Scientist: The target is a YciI family protein from the Terrabacteria group, with this sequence: MLFMMIVKASKNSEAGNLPSPELREAMTRYNEELVKAGVRIMAKGLHPSSNGIRLSYPKEGGTPVVTDGPFSDDLVAGFILIDVKSREEAIEWAMRMPDPQGFGDGQIELRQVFE

The starting minibinder is: SELSPEDRAWFEEKIAEYERLIEERAGEKLEEYERLLEQLKAAMDNPKEIYHAWLAMFFAIMDLLQ

Co-folded model of the target and the binder:
């Protein structure tokens, strides 16, 4: 079963405020565990939202409104695609992830991917 | 717009570790990994990018360990 762990960015991470060295080391160990367990399919990081554009469709069937970054909400830092035996296993892996931000604004989203 | 001395030292140590892993394991993908590493090195002097550059480099290094 394929799941995506979406690691959210924040105003802190996009301002260059880092999680502590201890949290960075814990994240390193967590990802090494994903590799050792053989569940890690792929992961990618994204550039800050200042490099991005957002296309919005406020009128039904209309042309998009283009907004340049940086954005104020719905920020993404990266994602990890995992292949696990059950939804319960996916939740367990998501629960084990260290705080990716370290400022009380960290968030990950766990989503099942169609095969 | 500056990393703390402690964070700079931490990243310098990690960059040296990543250089060794890339040299040892990247093979035909050497240019791809070197590009990510150069982006991380550049982000040492552009802290608004450091978190995202580290995450991207770090995820790519995990590919080498698989």
């Amino acid at each position: 079963m394929l799941f995506m762990m979406i690691v959210k960015a924040s105003k802190n991470s996009e301002a260059g405020n880092l999680p502590s060295p201890e949290l960075r080391e814990a994240m390193t160990r967590y990802n090494e565990e994903l590799v050792k367990a053989g569940v890690r399919i792929m992961a990618k990081g994204l550039h800050p939202s200042s490099n991005g554009i957002r296309l919005s469709y406020p009128k039904e069937g209309g042309t998009p409104v283009v907004t340049d970054g940086p954005f104020s909400d719905d920020l993404v830092a990266g994602f990890i695609l995992i292949d696990v035996k059950s939804r319960e296993e996916a939740i367990e892996w998501a629960m084990r992830m260290p705080d990716p931000q370290g400022f009380g604004d960290g968030q990950i989203e766990l989503r099942q991917v169609f095969e | 717009s500056e990393l703390s001395p402690e964070d700079r030292a931490w990243f310098e140590e990690k960059i040296a570790e990543y250089e060794r892993l890339i040299e040892e394991r990247a093979g035909e993908k050497l240019e791809e990994y070197e590009r990510l590493l150069e982006q991380l090195k550049a982000a040492m002097d552009n802290p608004k990018e450091i978190y995202h550059a580290w995450l991207a480099m770090f995820f790519a290094i995990m590919d080498l360990l698989q």

Colleague: All the structures and binding effects we discuss are predicted, not measured.

Scientist: What happens with p.Phe59Ala and p.Asp63Ala in binder helix 3?

Colleague: Computed binding goes down. Ala59 still touches target Ala43 and Lys44 but no longer reaches Gly45 or Ile80, and Ala63 cannot keep the salt bridge to target Arg40. Either loss could be responsible, and the starting design remains the parent.

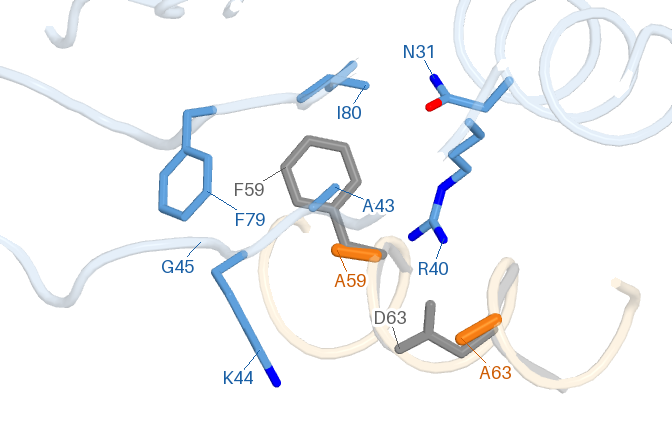
Changes p.Phe59Ala and p.Asp63Ala near target Arg40, Ala43, Lys44 and Ile80, with old side chains gray, new ones orange and target residues blue. Here and below, any dashes link polar atoms that lie close in one sampled model; the text counts only contacts that most of the models share.

Scientist: And p.Asp63Trp with p.Gln66Leu, at the binder's C-terminus?

Colleague: The modelled interaction gets weaker. Both new side chains rest against target Val35, but the salt bridge and Gln66's hydrogen bonds to target Arg40 disappear. Hydrophobic contact seems a poor substitute for polar partners there.

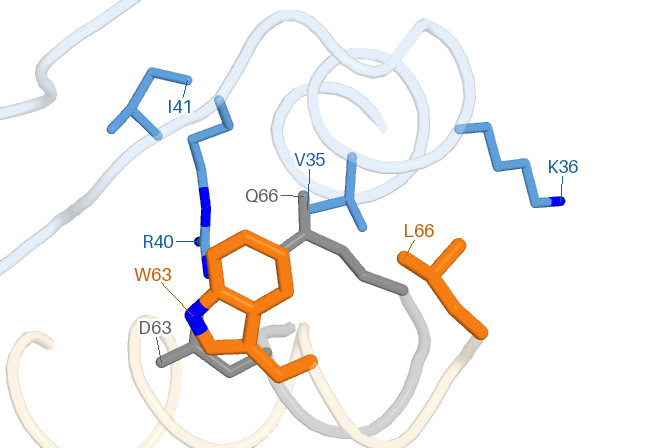
Changes p.Asp63Trp and p.Gln66Leu near target Val35, Lys36 and Arg40, with the old binder overlaid on the new pose.

Scientist: What about p.Tyr51His in helix 3?

Colleague: That candidate is a much poorer predicted binder. Tyrosine lies against target Ser13, Leu18 and Pro19 and hydrogen-bonds to Gln101 and the Pro100 backbone. Histidine keeps most of this, trading the Gln101 bond for one to the Asn17 backbone. The contacts hardly explain so large a drop; perhaps the smaller, more polar ring fills the site less well.

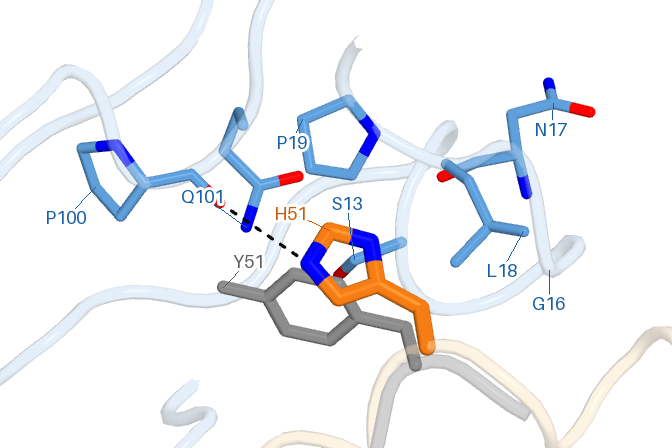
Change p.Tyr51His among target Ser13, Asn17, Leu18, Pro19, Pro100 and Gln101.

Scientist: Does reversing a charge with p.Lys48Glu matter?

Colleague: Computed binding is about the same. This helix 3 residue exchanges contact with target Ala15 for a hydrogen bond to target Ser50. The parent stays.

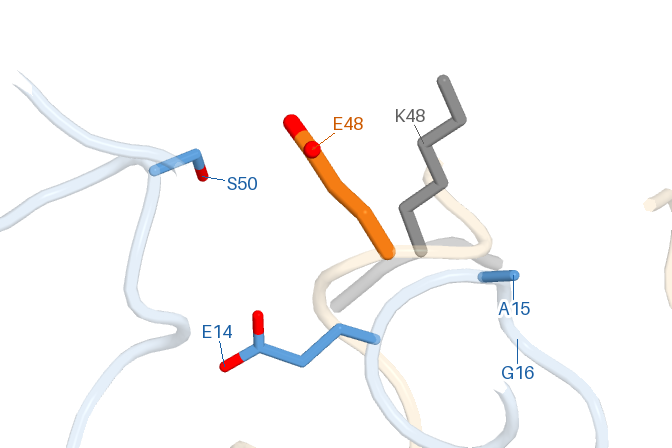
Change p.Lys48Glu near target Ala15 and Ser50.

Scientist: How about p.Leu30Gln in helix 2 with p.Glu49Gly in helix 3?

Colleague: The modelled interaction gets stronger, and this becomes the parent. Position 30 has no lasting target contact, and position 49 only grazes target Pro48, before and after. However, binder Lys48 gains a backbone hydrogen bond with target Gly16, which binder Ile50 now touches too. Glycine may let the helix settle differently, but neither change can be credited alone.

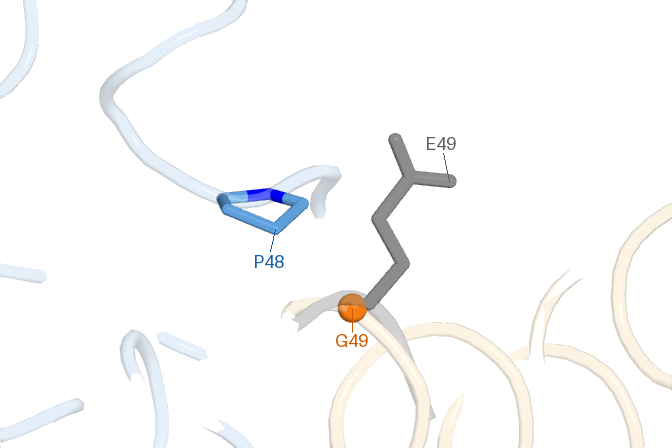
Change p.Glu49Gly beside target Pro48.

Scientist: What do p.Phe58Tyr and p.Leu65Val do in helix 3?

Colleague: They leave computed binding essentially level and are not kept. Tyr58 retains target Met27 and Asn31 while losing Thr28, and position 65 only brushes target Val35 with either side chain.

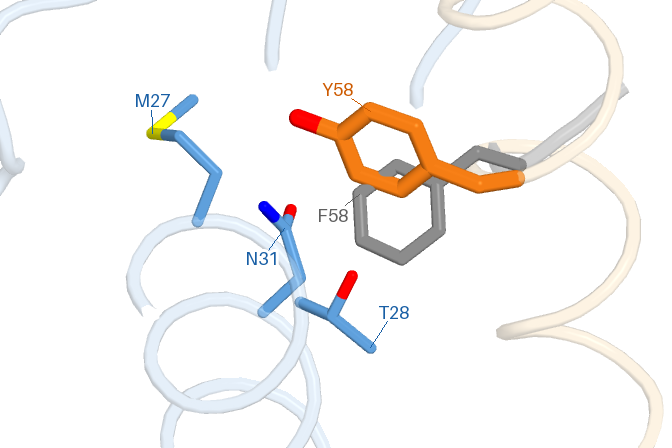
Change p.Phe58Tyr beside target Met27, Thr28 and Asn31.

Scientist: And p.His52Thr with p.Met62Ile, in the same helix?

Colleague: Computed binding goes down sharply. Thr52 keeps histidine's hydrogen bond to the target Leu46 backbone but loses contact with His47 and Pro48. Ile62 touches target Val35 instead of Glu32, and the backbone bond to target Gly16 goes. Losing the ring could matter, as could replacing flexible methionine with a branched residue less suited to helices.

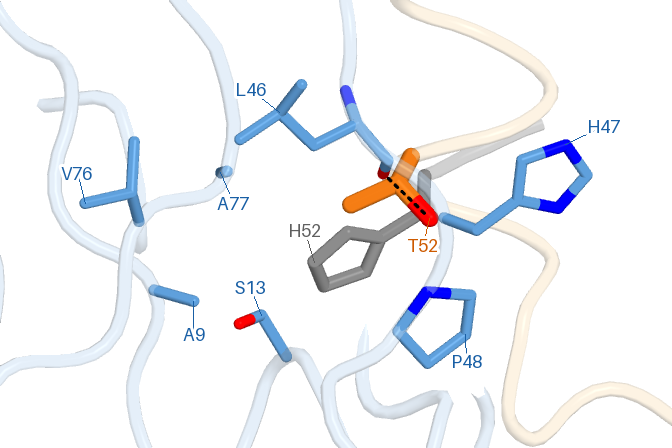
Change p.His52Thr near target Leu46, His47, Pro48 and Ala77.

Scientist: What does p.Lys48Glu do in the current parent?

Colleague: The modelled interaction is practically unchanged. Glutamate gives up target Ala15 but retains the bond to Gly16, which uses only backbone atoms. Lysine stays.

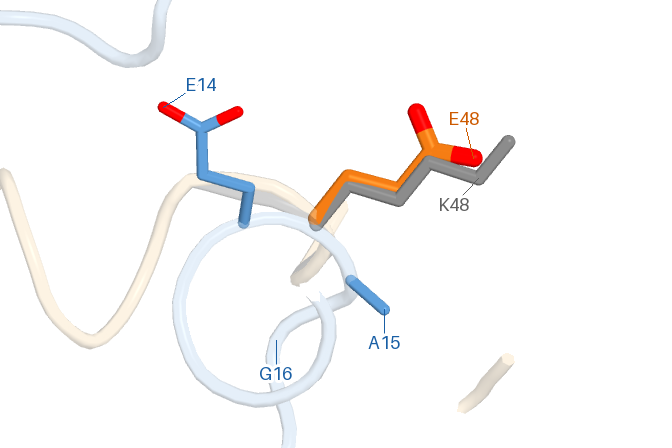
Change p.Lys48Glu near target Ala15 and Gly16.

Scientist: And p.Tyr51Asp?

Colleague: It is a far poorer predicted binder. Aspartate still touches target Ser13 and Leu18 but loses Pro19 and the hydrogen bond to Pro100, and the Gly16 bond also goes. A short, charged side chain probably suits these partly hydrophobic surroundings badly.

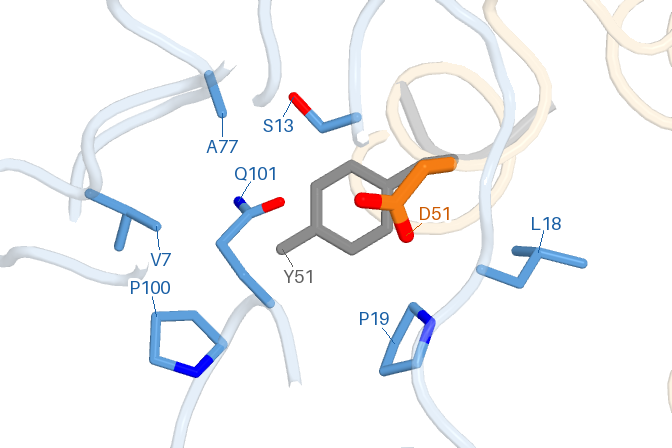
Change p.Tyr51Asp among target Ser13, Leu18, Pro19 and Pro100.

Scientist: What comes of p.Ile50Leu with p.Leu65Tyr?

Colleague: The modelled interaction gets weaker. Leu50 keeps target Leu18 but loses Gly16, as does the backbone of binder Lys48. Tyr65 merely skims target Glu32. Isoleucine's shape may fit that target loop better, though the two changes aren't separated.

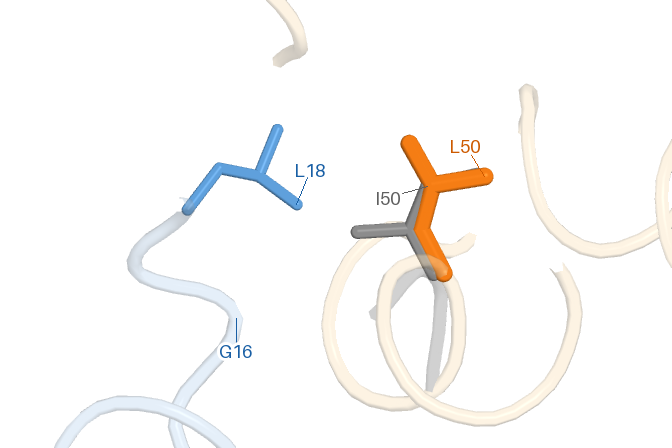
Change p.Ile50Leu beside target Gly16 and Leu18.

Scientist: What if p.Tyr51Phe removes just the hydroxyl?

Colleague: Computed binding goes down, though less than with histidine or aspartate. The ring contacts target Ser13, Pro19, Pro100 and Gln101, but loses Leu18 and the hydrogen bond to the Pro100 backbone. Together, these candidates suggest that both the large ring and its hydroxyl contribute.

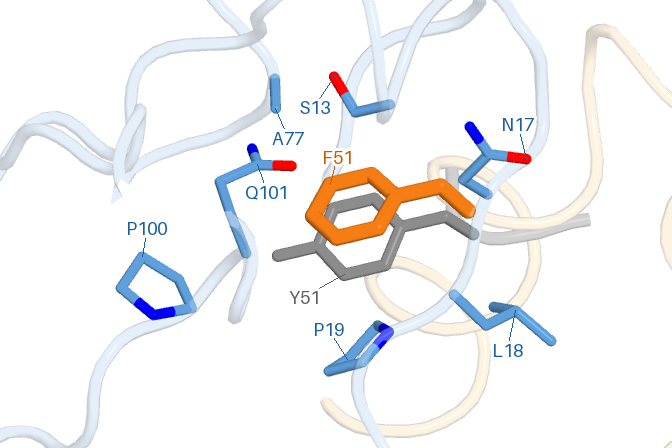
Change p.Tyr51Phe among target Ser13, Leu18, Pro19, Pro100 and Gln101.

Scientist: How does p.Phe59Leu fare?

Colleague: It is a comparable predicted binder, so the parent stands. Leucine preserves the contacts with target Ala43, Lys44 and Ile80 and the backbone hydrogen bond to Arg40. These target strands seem to accept hydrophobic bulk without an aromatic ring.

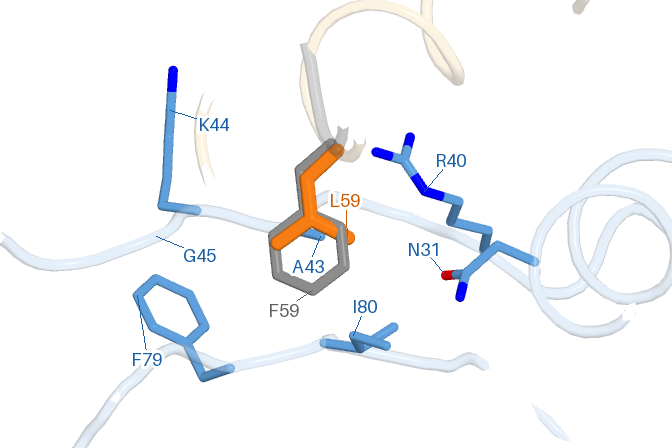
Change p.Phe59Leu near target Arg40, Ala43, Lys44 and Ile80.

Scientist: And p.Lys48Ser?

Colleague: Computed binding holds steady, and the parent is retained. Serine loses target Ala15 and keeps the Gly16 backbone bond, as glutamate does. Neither length nor charge appears important here.

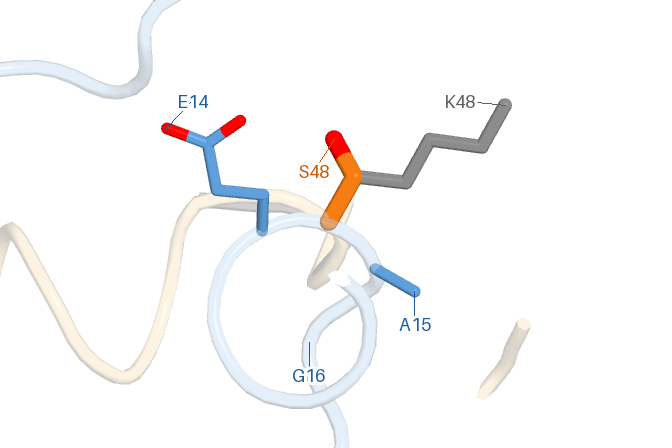
Change p.Lys48Ser near target Ala15 and Gly16.

Scientist: What about p.Lys14Gln in helix 1?

Colleague: The modelled interaction stays about as strong, so the parent carries on. The salt bridge to target Glu25 vanishes, and glutamine finds no stable partner. That charge pair may gain little over contact with water.

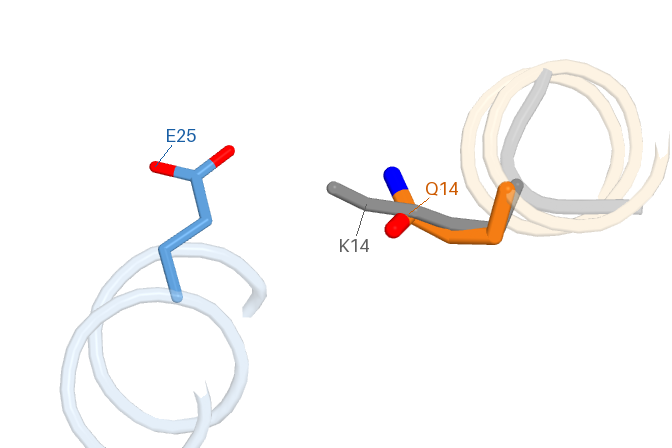
Change p.Lys14Gln near target Glu25.

Scientist: And p.Lys14Leu together with p.Asp63Asn?

Colleague: There is no real shift in computed binding, and neither is adopted. Leu14 also gives up target Glu25, while Asn63 replaces the salt bridge to target Arg40 with a hydrogen bond. A neutral polar partner apparently suffices for that arginine.

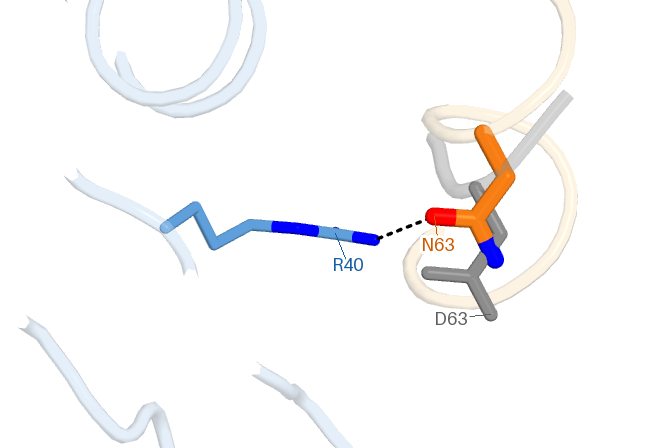
Change p.Asp63Asn beside target Arg40.

Scientist: What happens with p.Phe58Thr?

Colleague: It is a better predicted binder and becomes the parent. Threonine keeps only target Met27, losing Thr28 and Asn31, and the Gly16 backbone bond goes too. Meanwhile binder Tyr51 leaves target Leu18, lies against Pro100 and Gln101, and regains its hydrogen bond to Gln101. Removing bulk may let helix 3 seat better, which would fit the lack of gain from the similarly bulky Tyr58.

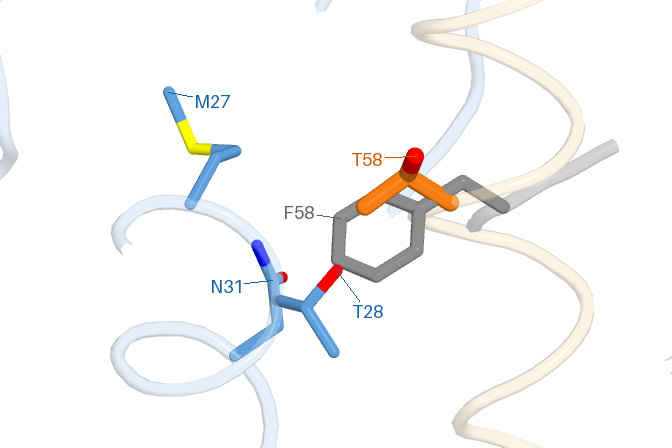
Change p.Phe58Thr beside target Met27, Thr28 and Asn31.

Scientist: And p.Glu32Trp in helix 2 with p.Leu65Asp?

Colleague: Computed binding hardly moves, and the parent is kept. Binder position 32 only grazes target Lys44 either way, and position 65 loses its faint contact with target Glu32. Both seem peripheral.

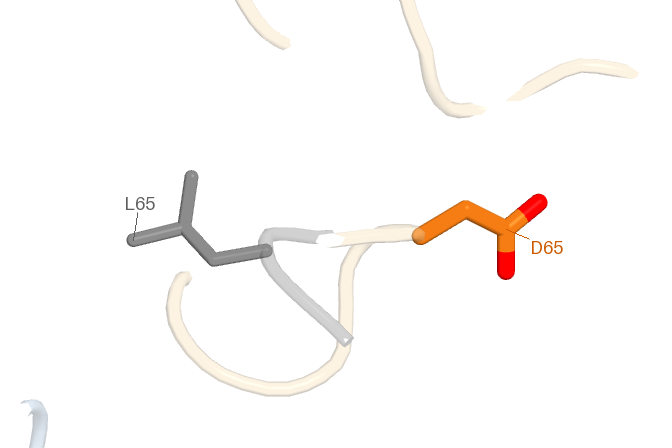
Change p.Leu65Asp, with the old binder overlaid on the new pose and no target residue close enough to draw.

Scientist: Which design is best overall?

Colleague: The one carrying p.Leu30Gln, p.Glu49Gly and p.Phe58Thr. It is a far better predicted binder than the start, and its modelled interface is confident: SELSPEDRAWFEEKIAEYERLIEERAGEKQEEYERLLEQLKAAMDNPKGIYHAWLAMTFAIMDLLQ

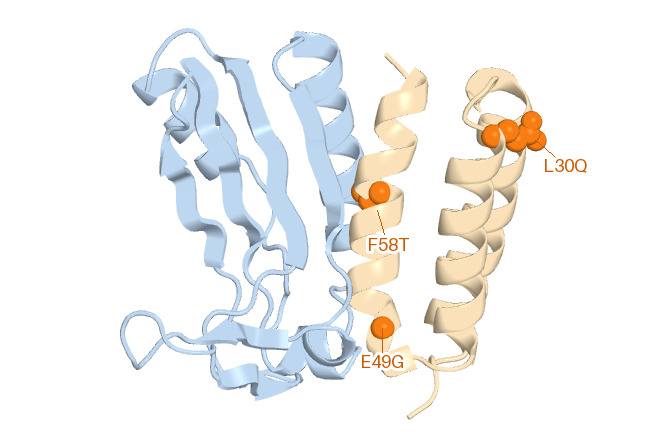
The final complex, with the target pale blue, the binder pale orange and side chains that differ from the start as orange spheres.

Scientist: So what does this target want from a binder?

Colleague: The predictions favor an interface built on binder helix 3. The clearest preference is tyrosine at 51, with its ring against target Pro19 and hydrogen bonds to Pro100 and Gln101. They favor small threonine over an aromatic at 58, a sizeable hydrophobic residue at 59 facing target Ile80, and a polar partner for target Arg40 at 63.

Ile50, His52, Met62 and Gln66 look worth keeping, as do Gln30 and Gly49, although the evidence for each comes from paired changes. Binder Asp7, Trp10, Phe11, Trp54 and Leu55 also contact the target but are never varied. Positions 14, 32, 48 and 65 appear tolerant.

The predictions argue against a smaller or charged residue at 51, against cutting both 59 and 63 down to alanine, and against replacing the polar partners of target Arg40 with hydrophobic side chains.